Biochemist: How does the starting antibody Fv sit on its target, the bacterial UPF0102 protein VU01_11964?

Target: MLRKIELSGEQTPASGMKTPNPGKDSRKATGRSGEDLAVQYLEQQGYIILERNYRLRIGEVDIIARDEEYLVFIEVKTRRSRRFGSPFEAVDIRKQQQIFKIAAAYLHGKELPVRFDVVAVHLNGQDVRVEVLKNAFEGCG

Starting design: VH: EVQLVESGGGLVQPGGSLRLSCAASGFTFSFSHMHWVRQAPGKGLEWVASILVTKSKTYYADSVKGRFTISADTSKNTAYLQMNSLRAEDTAVYYCARFTSGRGLDYWGQGTLVTVSS VL: DIQMTQSPSSLSASVGDRVTITCRASQSIFILLAWYQQKPGKAPKLLIYSADNLQSGVPSRFSGSRSGTDFTLTISSLQPEDFATYYCQQFFSPPYTFGQGTKVEIK

Folding the sequences together gives this model.
Amino acid sequence: MLRKIELSGEQTPASGMKTPNPGKDSRKATGRSGEDLAVQYLEQQGYIILERNYRLRIGEVDIIARDEEYLVFIEVKTRRSRRFGSPFEAVDIRKQQQIFKIAAAYLHGKELPVRFDVVAVHLNGQDVRVEVLKNAFEGCG
Amino acid sequence: EVQLVESGGGLVQPGGSLRLSCAASGFTFSFSHMHWVRQAPGKGLEWVASILVTKSKTYYADSVKGRFTISADTSKNTAYLQMNSLRAEDTAVYYCARFTSGRGLDYWGQGTLVTVSS
Amino acid sequence: DIQMTQSPSSLSASVGDRVTITCRASQSIFILLAWYQQKPGKAPKLLIYSADNLQSGVPSRFSGSRSGTDFTLTISSLQPEDFATYYCQQFFSPPYTFGQGTKVEIK
């Protein structure tokens, strides 16, 4: 089941929210910022980011992070929706298998707890909501 | 501009108590991860405690567990270190610092001196 | 707890020398290590984060590297203002331990 957490799209910059040229800055920031917004939110939640866009021949994982005792492998899904609160889409089984193999390679035989999370970034015009599903899928077992 | 200002240090007898304050500005305090680090005279840095403010999640060094309490007041943008049952080995300059994920302790206060002596 | 062992504990070098300071973690911390510089009477200053990333405003003569659990801070050409004590810190797991420090003295 998806775990809905309190939205914290409040990244309160020192100067508050600016109204930049929407066709230029907001589009580029939003498009490029889907993963950036996920990282900012995860950092606010206490995740410590290790890797972004970690790629091996077998595939790519969007974020590798530390959350408490867990090493967490994270898939980011960015959606442009007029409604916030939509459920997360499941990560398909082939992507799950790729991420499992990447986790095994990254661990290189080390024994520590591993977790697989999904972060949904919902973009509705200027509104941004970020939701995290912890343990969105489990490793082979 | 990020600023951290410690206060509350001073001279105290063994077994006494002090509360240190870390007034923060220039960032969103409620989303921050705040740390206390101390340095005894002529010695190295020692991590003391941390708080993830948004979740009130706290961690402590074994040397201070049960005696020190880290806390935060978001209405005042201030982190605190309540130090009880003070010992001579707690004598140090105490720094507060902000943790930024992917960076470590990127902003530090100036430090406040705590001297525990009879 | 994760032990961070720095070496050497002190060194003396001339302006222009290449200086290398090492830090070893007692277990894997992946890349979650930072380096700090502290000058006398001042708070520490972040130099390197995530093992090899240079903090903004830090001169490019500073660099970091990692091999397994061994981490290295290098100053490629020592300058007079680099007189300081250097610390590593892991932030993989609390307690977030520091190395004992390396004092760099300039002749």

Structural biologist: Every structure and binding effect here is a model's prediction, with no assay behind it. Numbering runs sequentially along each chain. Heavy Phe99 and light Leu32 and Phe91 gather around target Ile48, while light Phe30, Ile31 and Leu32 cover target Leu50 on the same strand. Heavy Ser101 hydrogen-bonds to the backbone of target Tyr47 and Ile49, and heavy Phe31 rests against target Gln44 in the adjoining helix.

Biochemist: What does heavy Gly102Ser + light Ile31Thr do?

Structural biologist: It comes out ahead in the prediction and becomes the baseline. In CDR-H3, glycine only grazed the target. Serine hydrogen-bonds to target Glu43 and the Ile49 backbone, while the pose shifts and heavy Ser101 loses its bonds. In CDR-L1, threonine gives up most of isoleucine's contact with target Leu50. The serine hydroxyl plausibly helps, but neither swap is isolated.

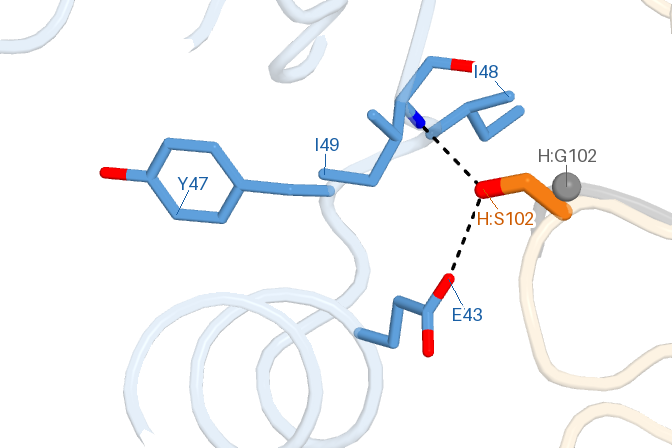
Heavy Gly102Ser, old residue in gray and new in orange, with target Glu43, Tyr47, Ile48 and Ile49 in blue. Dashes in these pictures mark polar contacts in a single prediction; the discussion ignores those that don't recur across predictions.

Biochemist: And heavy Tyr59Phe + light Phe92Tyr?

Structural biologist: Predicted affinity decreases sharply. Removing the CDR-H2 hydroxyl costs a hydrogen bond to target Glu68, while the CDR-L3 tyrosine adds one to target Arg66 but loses contact with Leu112. Either loss could outweigh the new bond.

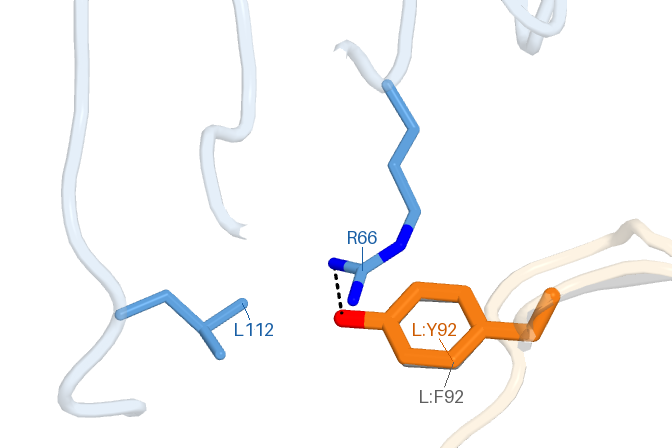
Light Phe92Tyr near target Arg66 and Leu112, with the old binder laid onto the new pose.

Biochemist: How about heavy Phe31Leu + light Leu32Tyr?

Structural biologist: That candidate is far inferior by the score and cannot be placed reliably. The original residues touched target Gln44 and the Ile48/Leu50 pair, respectively. Tyrosine may crowd the strand, but that is conjecture.

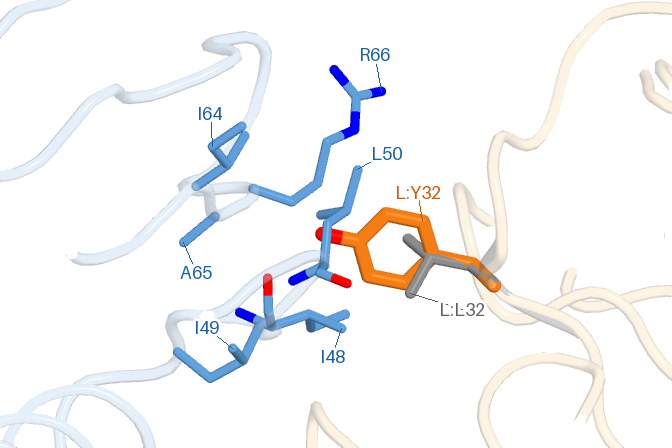
Light Leu32Tyr laid onto the earlier pose, near target Ile48, Leu50 and Arg66.

Biochemist: What happens with light Thr31Tyr + light Tyr96Ala?

Structural biologist: The pair is predicted to be very damaging, and no dependable pose emerges. Threonine only brushed target Leu50 and Glu51, and Tyr96 in CDR-L3 had no lasting target contact, so lost contacts explain little.

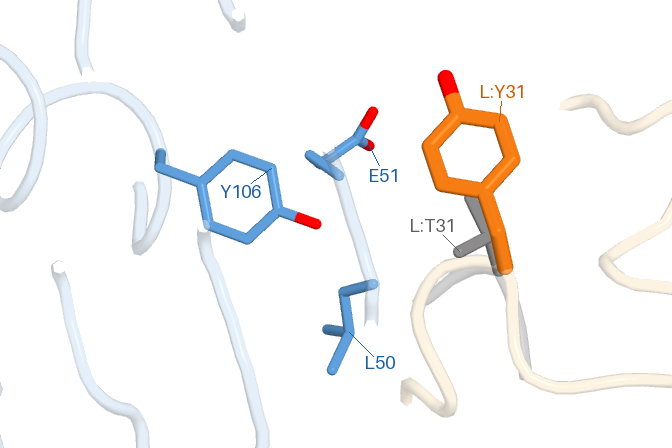
Light Thr31Tyr laid onto the earlier pose, near target Leu50, Glu51 and Tyr106.

Biochemist: And heavy Ser102Glu alone?

Structural biologist: It is predicted to weaken binding. Serine's bonds to target Glu43 and Ile49 disappear, and glutamate finds no steady partner. A longer, negative side chain probably sits poorly beside that acidic helix residue.

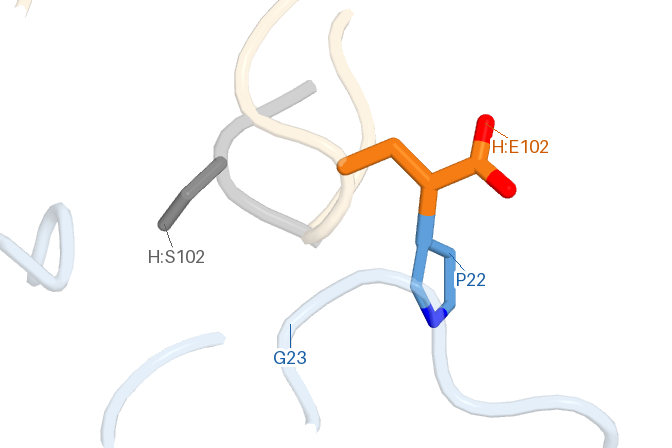
Heavy Ser102Glu with target Pro22 and Gly23, the old binder laid onto the new pose.

Biochemist: What about light Phe30Ser?

Structural biologist: It comes out far behind in the prediction, with its placement uncertain. The CDR-L1 ring lay against target Leu50, Tyr106, Lys110 and Leu112. A small polar serine presumably cannot cover that largely nonpolar surface.

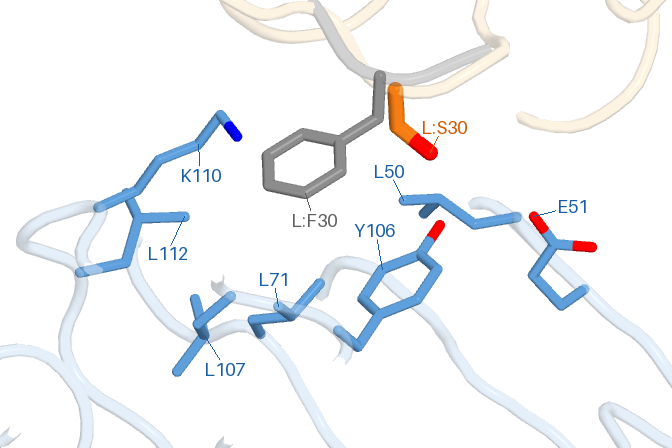
Light Phe30Ser laid onto the earlier pose, near target Leu50, Tyr106, Lys110 and Leu112.

Biochemist: How does heavy Phe99Leu + light Phe30Tyr fare?

Structural biologist: It is predicted to weaken binding greatly. Leucine in CDR-H3 scarcely reaches target Ile48, which phenylalanine covered. Tyrosine keeps target Leu50, Tyr106 and Leu112 but loses Lys110. Packing thins at both sites, so either swap could be responsible.

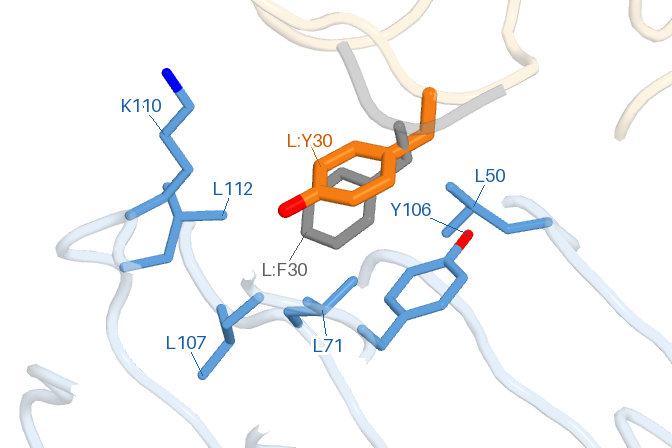
Light Phe30Tyr among target Leu50, Tyr106, Lys110 and Leu112.

Biochemist: And heavy His33Gln + light Phe91Tyr?

Structural biologist: Predicted affinity increases, and both swaps join the baseline. Glutamine in CDR-H1 just reaches target Gly46, where histidine had no steady contact. In CDR-L3, tyrosine turns a glancing touch on target Ile48 into real packing, and heavy Ser102 now meets that residue too. Better burial of the isoleucine is a reasonable explanation, though the credit belongs to the pair.

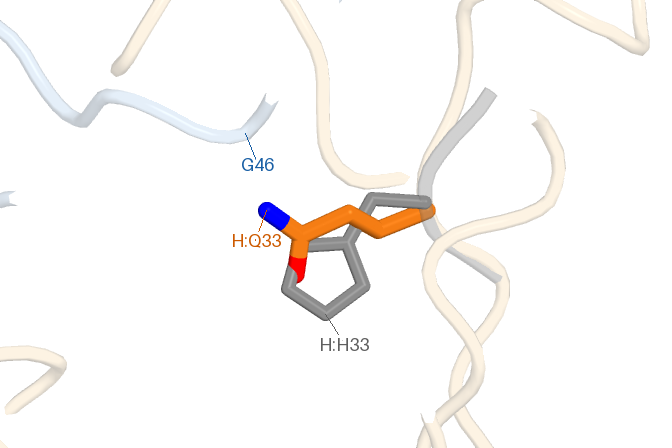
Heavy His33Gln beside target Gly46.

Biochemist: What does heavy Phe31Pro + light Leu32Ile give?

Structural biologist: A candidate far inferior by the score, without a trustworthy pose. Proline removes the ring against target Gln44 and might distort CDR-H1, while isoleucine changes the shape facing target Ile48 and Leu50. This pair cannot separate those effects.

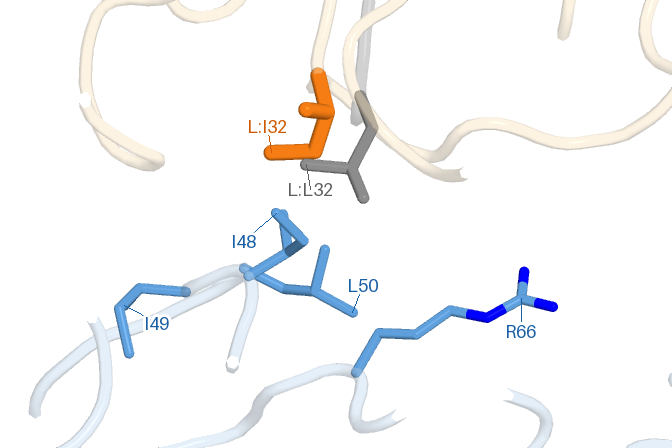
Light Leu32Ile near target Ile48, Ile49, Leu50 and Arg66.

Biochemist: And heavy Phe31Tyr?

Structural biologist: It is predicted to be tolerated, with essentially no change, so the baseline keeps phenylalanine. Either ring rests on target Gln44, and the hydroxyl brings no evident benefit. Heavy Ser102 loses its backbone bond to target Glu43, apparently at little net cost.

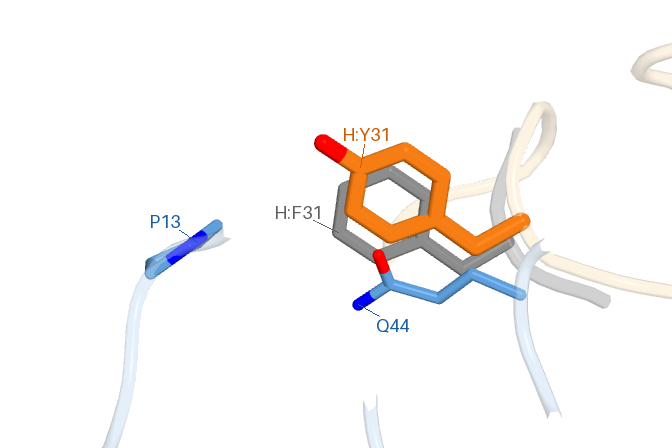
Heavy Phe31Tyr with target Pro13 and Gln44.

Biochemist: How about heavy Ser102His + light Ser28Ile?

Structural biologist: Predicted affinity decreases. Histidine keeps a hydrogen bond to target Glu43 but loses serine's backbone bond there and its contacts with Ile48 and Ile49. Isoleucine in CDR-L1 meets target Lys110, as serine did. The pose shifts, drawing heavy Ser101 in but separating light Phe30 from target Lys110 and light Phe92 from target Leu112. Histidine's bulk may be the cause, though it is not isolated.

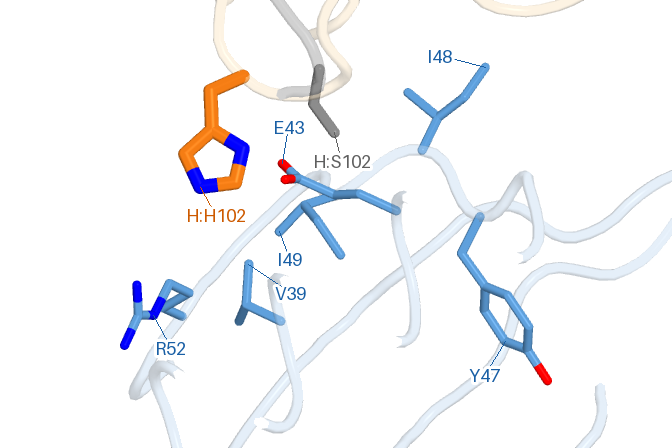
Heavy Ser102His near target Glu43, Tyr47, Ile48 and Ile49.

Biochemist: What about light Leu32Ile by itself?

Structural biologist: It is predicted to be severely damaging. Isoleucine still contacts target Ile48 and Leu50, but the pose moves. Heavy Ser102 lets go of target Ile48 and Ile49, while heavy Ser101 gains target Glu43 and Ile48, and light Phe92 gains target Leu50. Branching next to the backbone may fit badly here; the contacts alone don't explain so large a drop.

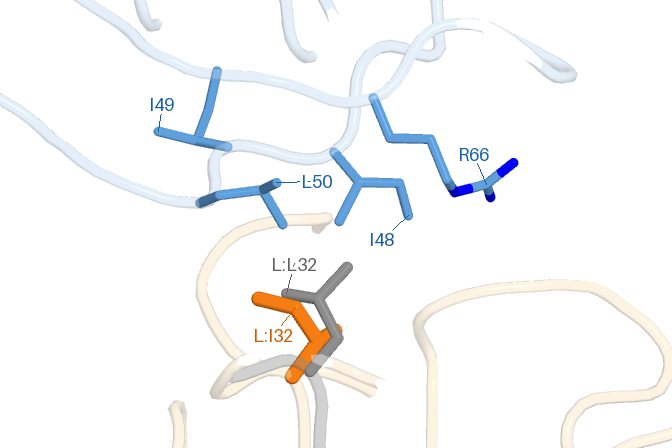
Light Leu32Ile facing target Ile48, Ile49, Leu50 and Arg66.

Biochemist: And heavy Lys57Arg + heavy Ser102Trp?

Structural biologist: It falls far behind in the prediction, with no reliable binding arrangement. The CDR-H2 lysine only skimmed target Glu68, whereas serine bonded to target Glu43 and Ile49. Tryptophan is probably too large, consistent with glutamate and histidine there, but arginine may contribute.

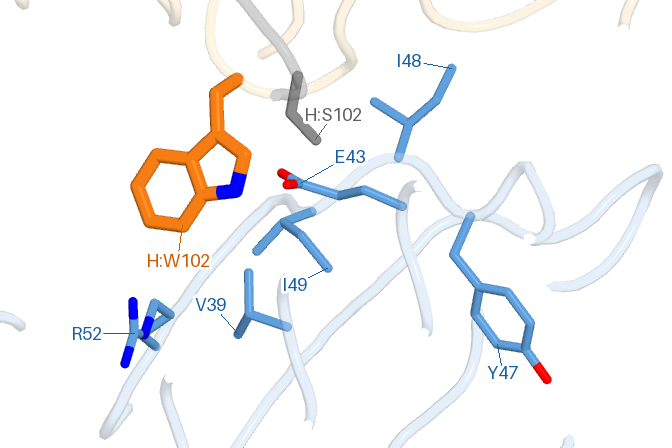
Heavy Ser102Trp laid onto the earlier pose, near target Glu43, Ile48 and Ile49.

Biochemist: What about light Leu32Ala?

Structural biologist: It is predicted to strengthen binding and becomes the baseline. Alanine hardly reaches target Ile48 and Leu50, which leucine covered. The pose shifts, and heavy Ser101 bonds to target Glu43 and the Tyr47 backbone and lies against Ile48, while heavy Ser102 releases the strand. Isoleucine causes a similar exchange with the opposite outcome, so that cannot be the whole explanation. Perhaps a small, unbranched residue lets the surrounding loops settle more comfortably.

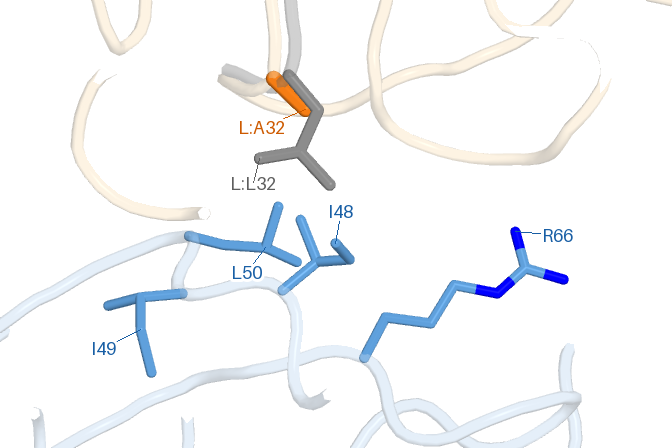
Light Leu32Ala facing target Ile48, Ile49, Leu50 and Arg66.

Biochemist: Which design is best overall?

Structural biologist: The one carrying heavy His33Gln + heavy Gly102Ser + light Ile31Thr + light Leu32Ala + light Phe91Tyr. It is far superior to the start by the score, with a confidently predicted interface.

Final design: VH: EVQLVESGGGLVQPGGSLRLSCAASGFTFSFSQMHWVRQAPGKGLEWVASILVTKSKTYYADSVKGRFTISADTSKNTAYLQMNSLRAEDTAVYYCARFTSSRGLDYWGQGTLVTVSS VL: DIQMTQSPSSLSASVGDRVTITCRASQSIFTALAWYQQKPGKAPKLLIYSADNLQSGVPSRFSGSRSGTDFTLTISSLQPEDFATYYCQQYFSPPYTFGQGTKVEIK

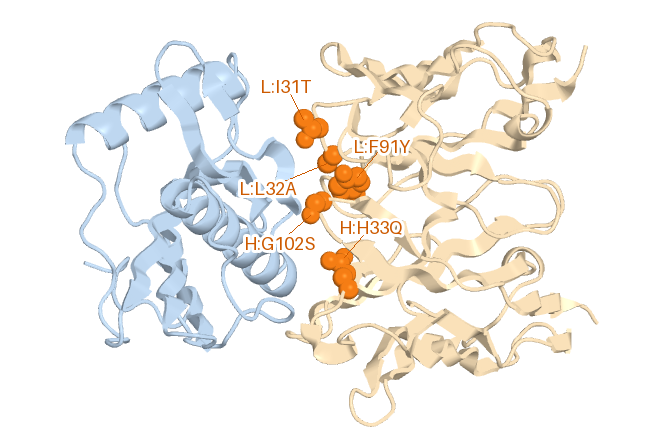
The final complex, target in pale blue and binder in pale orange, with side chains that differ from the start as orange spheres.

Biochemist: So what does this target want from a binder?

Structural biologist: The predictions favor aromatic cover for its hydrophobic strand: heavy Phe99 and light Tyr91 on target Ile48, light Phe92 on target Leu50 and Arg66, and light Phe30 spanning target Leu50, Leu71, Tyr106, Lys110 and Leu112. At heavy 31, phenylalanine or tyrosine suits target Gln44.

They also favor small hydrogen-bonding side chains. Heavy Ser101 and Ser102 engage target Glu43, while heavy Ser101, heavy Thr54 and light Thr31 bond to the target's backbone. Light 32 does best as alanine.

They disfavor isoleucine at light 32, serine at light 30 and glutamate at heavy 102. Bulky rings at heavy 102 and losing the heavy Tyr59 hydroxyl also look risky, though that evidence comes only from paired swaps.